Q: The site on this target, a Pseudomonas NTF2 fold immunity protein, features a loop phenylalanine ringed by side chains from a helical minibinder. What are the sequences?

Target: MKTETSKQVLIDFLTRMHHWEDAFYHKQEELDENGEDDSETVKEYKKQLEAIFEEFTINDSKNSERIIDMGCTFPTTYNPNDKIIPVEINDNEAVYLVEQSTGFKSTFRFTLTKSKETWFILKKERLTHNTTWARSTI

Starting binder: QDIAELIKYFRRALDQFLKRKQRFQKMADDGDGDVSDEDLLKLRHFFRRFEEFKEAFEDELRRLAR

The predicted pose of the binder on its target:
């Protein structure tokens, strides 16, 4: 059955991105330490990221910016164990906060939308010190 | 202590951005000074992501300094 909740879709996205970010970061560090070229690794990880974005995000040029610059930090940006707080859930839209427990400790706001009975991430935003929401690269 | 940890995390992120900057410089040198439209797009998105990281760092630093 493919009737996953919007929350489960978000958790699955965070999980997939967490593992992808961790693997890519450490592989690039390994190659850099060895003085090795990373072009084949970048090509492979780009394919992986494209597949994640196709599965989980709305096809929009604003959402593809991460594929253009795939750079990762450590600890990773996404952790499925971070606190997820529902803000609003209705038939066609779901809004969640994700509170980073590591790194910059940002609060992200994910907006998901339903298309053909499947939930997709429409956009991601970051809470600023002015208590406003700024667009954030997924 | 929390501020020291934040600075360490930012330094690690900066190191990753500096490595990408070095790759852009190498591409320009190897390409006989020519920069493709694809490379310009990558550079633009590199700076956009760097700005996002800088803003997130500053926001957390403000919170910790209170």
């Amino acid at each position: 059955m493919k009737t996953e909740t919007s929350k489960q879709v978000l958790i699955d996205f965070l999980t997939r991105m967490h593992h992808w970010e961790d693997a890519f970061y450490h592989k690039q560090e390994e190659l850099d330490e060895n003085g090795e070229d990373d072009s084949e690794t970048v090509k492979e990880y780009k394919k992986q990221l494209e597949a994640i974005f196709e599965e989980f995000t709305i096809n929009d040029s604003k959402n593809s910016e991460r594929i253009i610059d795939m750079g990762c930090t450590f600890p990773t940006t996404y952790n499925p164990n971070d606190k997820i707080i529902p803000v609003e859930i209705n038939d066609n839209e779901a809004v969640y906060l994700v509170e980073q427990s590591t790194g910059f400790k940002s609060t992200f706001r994910f907006t998901l939308t339903k298309s053909k009975e499947t939930w997709f991430i429409l956009k991601k935003e970051r809470l600023t010190h002015n208590t406003t929401w700024a667009r954030s690269t997924i | 202590q929390d501020i020291a940890e934040l600075i360490k995390y930012f330094r690690r992120a900066l190191d990753q951005f500096l490595k990408r900057k070095q790759r852009f410089q190498k591409m320009a040198d190897d390409g006989d000074g020519d920069v493709s439209d694809e490379d310009l797009l990558k550079l633009r998105h590199f700076f956009r992501r760097f700005e996002e990281f800088k803003e997130a760092f500053e926001d957390e630093l403000r919170r910790l300094a209170r």

A: That residue is the target's Phe104, and both binder helices touch it. Every structure and binding effect discussed here comes from computation, with nothing measured. Each round mutates the incumbent, the best binder so far.

Q: The first round changes binder Ala13 to His and Lys42 to His. Ala13 rests on target Thr73, and Lys42 on target Ile68. Does the pair sacrifice predicted binding strength?

A: No, predicted strength improves, and both mutations carry forward. His13 stays on Thr73. His42 keeps Ile68 and adds hydrogen bonds to its backbone and to target Asp69. These bonds may explain the gain, though neither mutation is tested alone.

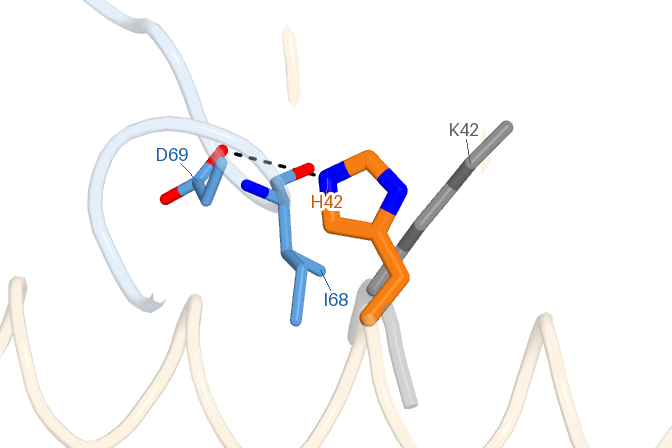
Lys42 to His beside target Ile68 and Asp69, with the old side chain gray, the new one orange and target residues blue. In every panel, a dashed line is a polar contact in that particular model; the text counts only contacts that most of the models share.

Q: Next is Phe57 to Ile, where the binder's ring lies against target Phe104. Is that a predicted improvement or regression?

A: A large regression, so Phe57 stays. Ile57 still touches Phe104, but binder Glu60 no longer does. A shorter, branched side chain probably cannot replace the broad aromatic surface.

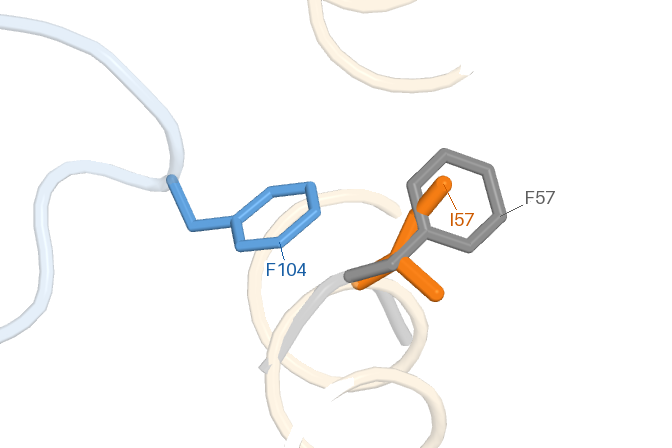
Phe57 to Ile beside target Phe104.

Q: Binder Phe53 also touches target Phe104. True or false: with Phe53 to Trp, the model no longer binds as well as the incumbent.

A: False; it is predicted to bind about as well, and Phe53 stays. Trp53 keeps the contact, suggesting room for a larger ring but no reward for it.

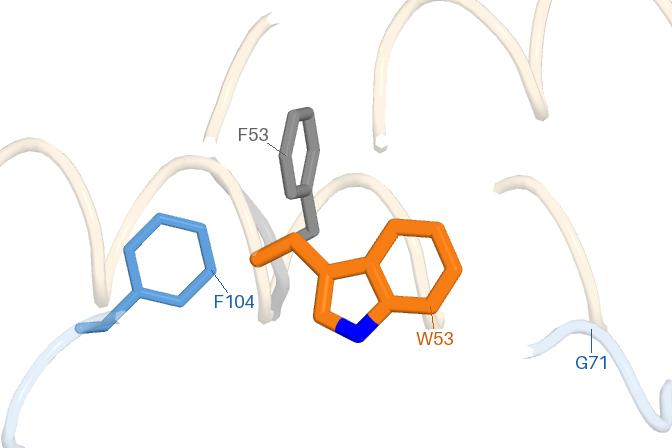
Phe53 to Trp near target Gly71 and Phe104.

Q: Now Tyr9 to Leu with Arg49 to Glu. Tyr9 spans target Thr73, Phe74, Pro75, Gly103 and Phe104. Arg49 touches target Asp69 and Thr137 and bonds to the backbone of Asp69 and Gly71, near the like-charged Arg66. Would the pair be expected to help or hurt?

A: Neither, really, and it is dropped. Leu9 keeps only Gly103 and Phe104. Glu49 retains Thr137, loses the backbone bonds and puts a negative charge near Asp69. One mutation could be masking the other's effect.

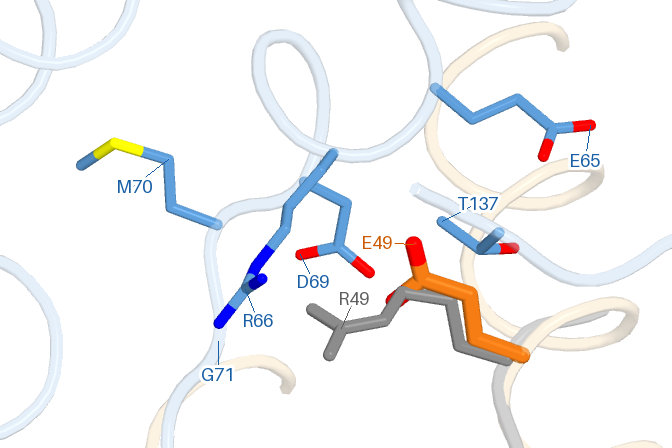
Arg49 to Glu among target Glu65, Arg66, Asp69, Met70, Gly71 and Thr137.

Q: Binder His45 lies against target Glu65 and Ile68. Is the binder predicted to be worse after His45 to Val?

A: No, it is predicted to bind better, and Val45 joins the incumbent. It touches the same residues, so contacts alone do not explain the gain. A compact nonpolar side chain may suit the surface of Ile68 better.

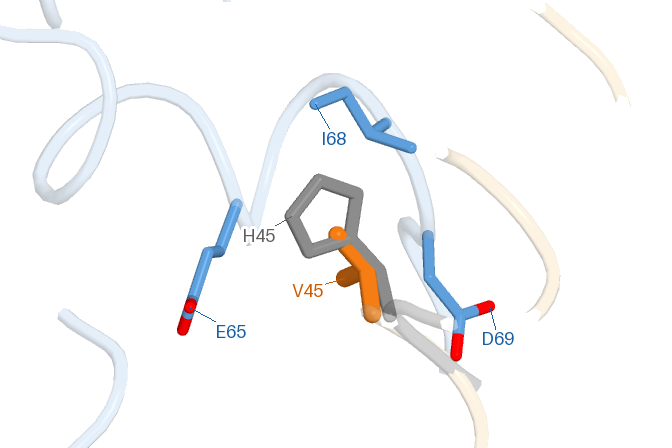
His45 to Val near target Glu65, Ile68 and Asp69.

Q: Tyr9 to Leu returns, with Phe46 to Leu. Tyr9 still spans the target's Thr73 and Phe104 loops, while Phe46 only grazes target Asp69. Where does this variant stand in predicted binding?

A: Ahead of the incumbent, so both are kept. Leu9 again settles on Gly103 and Phe104, Leu46 rests on Asp69, and binder His13 gains a hydrogen bond to Thr73. The leucines may let the helices seat better, but the credit cannot be divided.

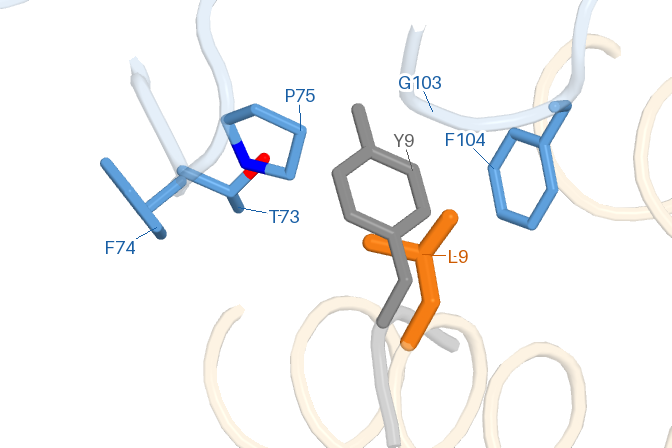
Tyr9 to Leu among target Thr73, Phe74, Pro75, Gly103 and Phe104.

Q: Take Phe17 to Trp with Glu55 to Ser. Phe17 has no lasting target contact, and Glu55 just brushes target Arg126. Is predicted strength sacrificed?

A: No, it is preserved, and the incumbent stays. Neither replacement engages the target any further, probably because both sit outside the main interface.

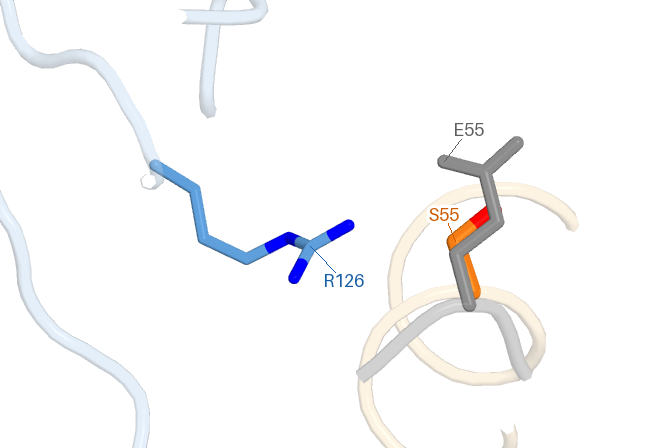
Glu55 to Ser near target Arg126.

Q: And Glu55 to Ser alone, at that same slight contact with target Arg126: a predicted improvement or regression?

A: Neither; it performs on par and is not adopted. Ser55 also brushes Arg126, so the negative charge seems to contribute little.

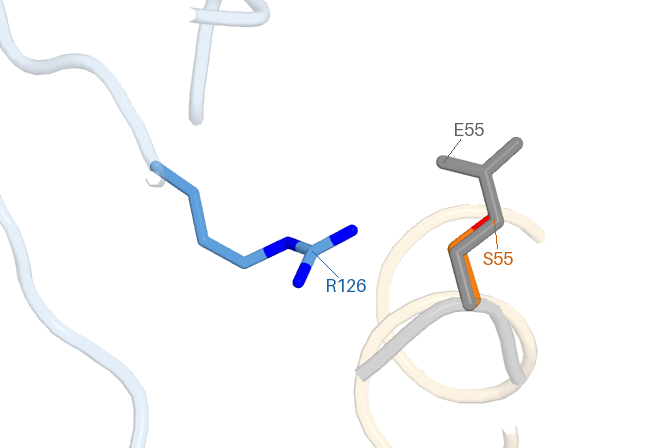
The lone Glu55 to Ser mutation near target Arg126.

Q: Next come Leu46 to Phe and Glu52 to Ile. Leu46 rests on target Asp69, while Glu52 hydrogen-bonds to target Ser136 and the Thr137 backbone. True or false: predicted binding falls below the incumbent's.

A: True, it is predicted to bind less well, and both are rejected. Phe46 hardly reaches Asp69, and Ile52 touches Ser136 but cannot make those hydrogen bonds. Either loss could be responsible.

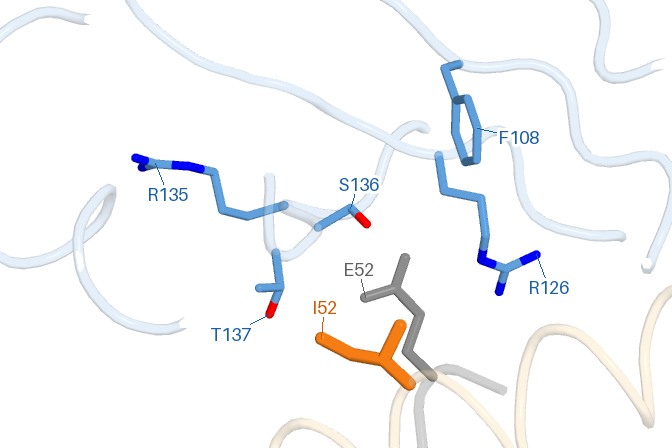
Glu52 to Ile among target Phe108, Arg126, Arg135, Ser136 and Thr137.

Q: Would Phe17 to Trp alone, where the old ring makes no steady target contact, help or hurt in the prediction?

A: Neither, really, so Phe17 remains. Trp17 also stays clear of the target, and the contacts that shift elsewhere appear to balance out.

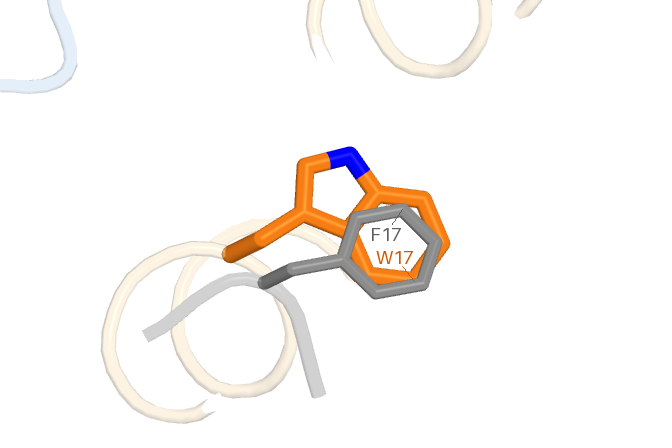
Phe17 to Trp, with no target residue close enough to draw.

Q: Ile3 to Val comes with Glu55 to Ser. Ile3 has no steady partner on the target, and Glu55 skims target Arg126. Is the binder predicted to be worse?

A: No, about the same, and neither is kept. The contacts are unchanged, which fits both positions being peripheral.

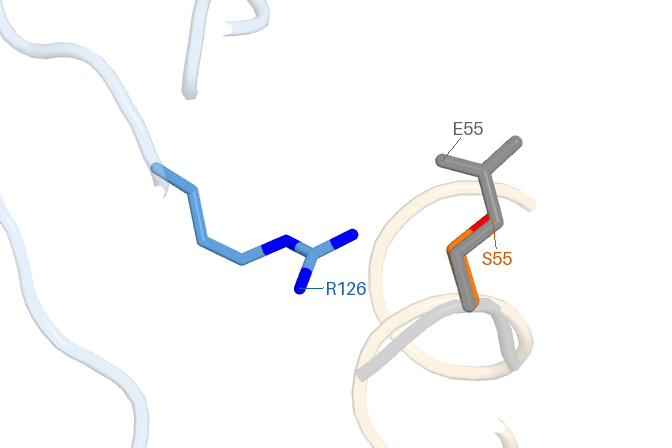
Glu55 to Ser beside target Arg126.

Q: Now Leu46 to Ile and Glu52 to Val, replacing the contact with target Asp69 and the bonds to target Ser136 and Thr137. Where does the prediction place this variant?

A: Far behind the incumbent, which stays. Ile46 still meets Asp69, but Val52 loses the hydrogen bonds and only grazes target Arg126 and Ser136. Both nonpolar replacements at 52 accompany a decline, suggesting that those bonds matter. However, position 46 changes both times, and Ile and Val also suit helices less well than Leu and Glu.

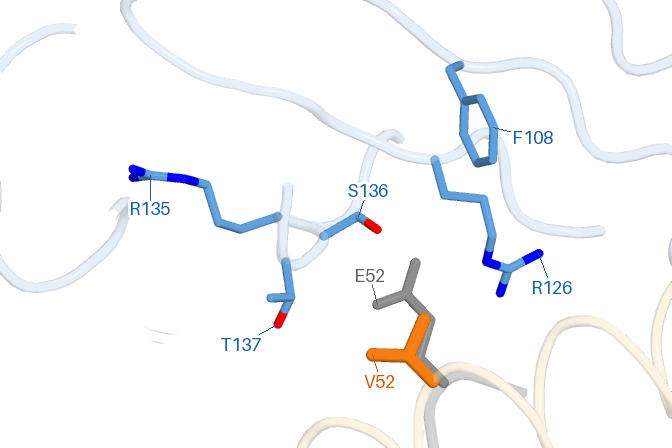
Glu52 to Val among target Phe108, Arg126, Arg135, Ser136 and Thr137.

Q: Neither binder Asp2 nor Phe17 holds a target contact. Does Asp2 to Thr with Phe17 to Trp cost predicted strength?

A: No, it is preserved, and the incumbent is unchanged. Neither new residue finds a steady partner, which likely explains the indifference.

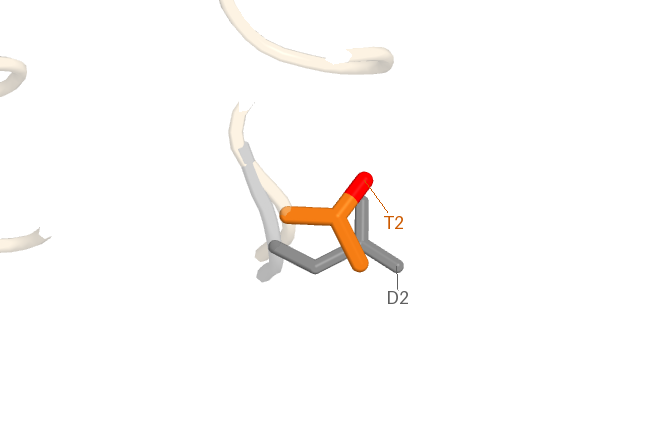
Asp2 to Thr, with no target residue near enough to show.

Q: Consider Arg48 to Tyr with Arg49 to Asn. Arg48 forms a salt bridge with target Glu65, close to the like-charged Arg135. Arg49 forms one with target Asp69, bonds to the Asp69 and Gly71 backbone and touches Thr137. A predicted improvement or regression?

A: A regression, so the arginines stay. Tyr48 lies on Glu65 and bonds to the Arg135 backbone, while Asn49 bonds to Thr137. These apparently fail to repay the lost salt bridges. Arg49 alone cannot be blamed, since the earlier Glu49 variant holds level alongside Leu9.

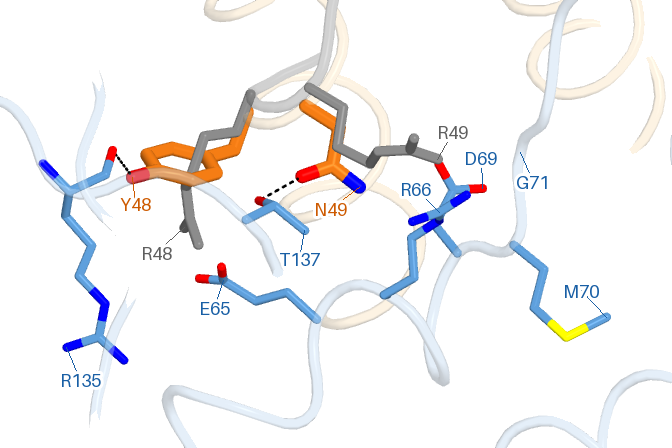
Arg48 to Tyr and Arg49 to Asn among target Glu65, Arg66, Asp69, Met70, Gly71, Arg135 and Thr137.

Q: Binder Phe10 touches target Phe104. True or false: Phe10 to Tyr weakens predicted binding.

A: False; it is expected to bind just as well, though Phe10 stays. Tyr10 makes only glancing contact with Phe104, so close packing here seems dispensable.

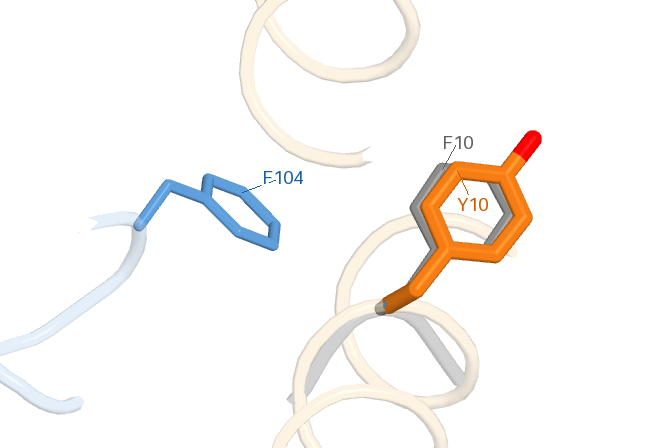
Phe10 to Tyr beside target Phe104.

Q: Leu6 to Val comes with Glu55 to Ala. Leu6 sits on target Phe104, and Glu55 brushes target Arg126. Would this help or hurt the modelled interaction?

A: Neither, really, and the incumbent stands. Val6 still reaches Phe104 and Ala55 still brushes Arg126, although binder Phe53 slips off Phe104. The remaining packing presumably suffices.

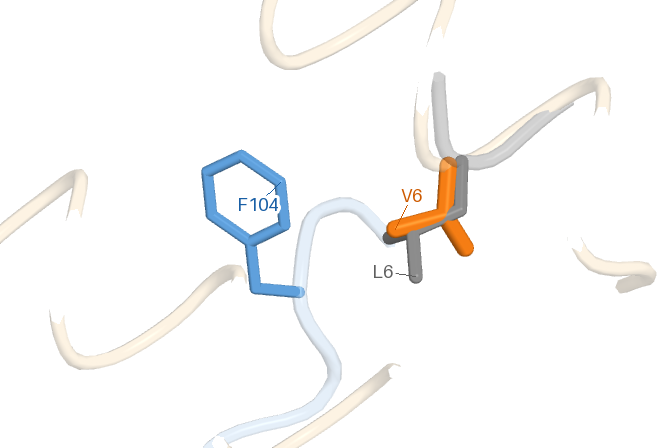
Leu6 to Val beside target Phe104.

Q: Which design is best overall?

A: The one carrying Tyr9 to Leu, Ala13 to His, Lys42 to His, His45 to Val and Phe46 to Leu. It is predicted to bind far better than the start, with a confidently modelled interface.

Final binder: QDIAELIKLFRRHLDQFLKRKQRFQKMADDGDGDVSDEDLLHLRVLFRRFEEFKEAFEDELRRLAR

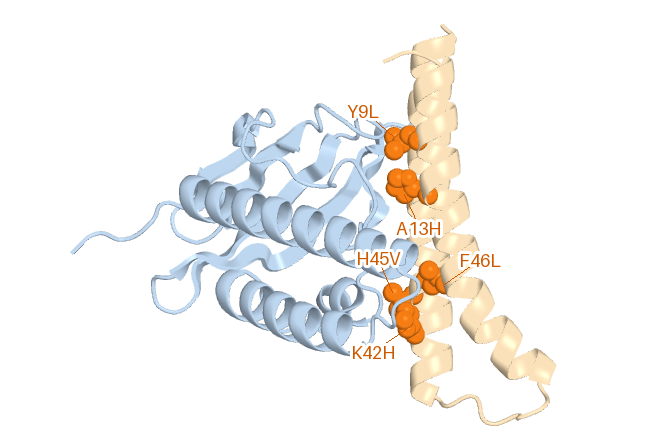
The final complex, with the target pale blue, the binder pale orange and side chains that differ from the start as orange spheres.

Q: What does this target want from a binder?

A: The predictions favor a nonpolar enclosure for target Phe104, built from binder positions 6, 9, 10, 53, 56 and 57. Phe57 looks especially important, while 6, 10 and 53 tolerate similar side chains. Around target Ile68 and Asp69, they favor a compact Val45 and, with less certain individual credit, a hydrogen-bonding His42 and a nonpolar Leu46. His13 at target Thr73 and Leu9 also arrive in favored pairs.

Polar partners complete the interface: binder Arg48 and Arg49 for target Glu65 and Asp69, and binder Glu52 for target Ser136 and Thr137. Binder Lys19, Arg23 and Asp59 form salt bridges with target Asp32, Asp38 and Arg126, though their value is untested.

The predictions argue against trading Phe57 for Ile, replacing both arginines at 48 and 49 with neutral residues, or making 52 nonpolar while also changing Leu46. They offer little reward for the changes tried at binder positions 2, 3, 17 and 55.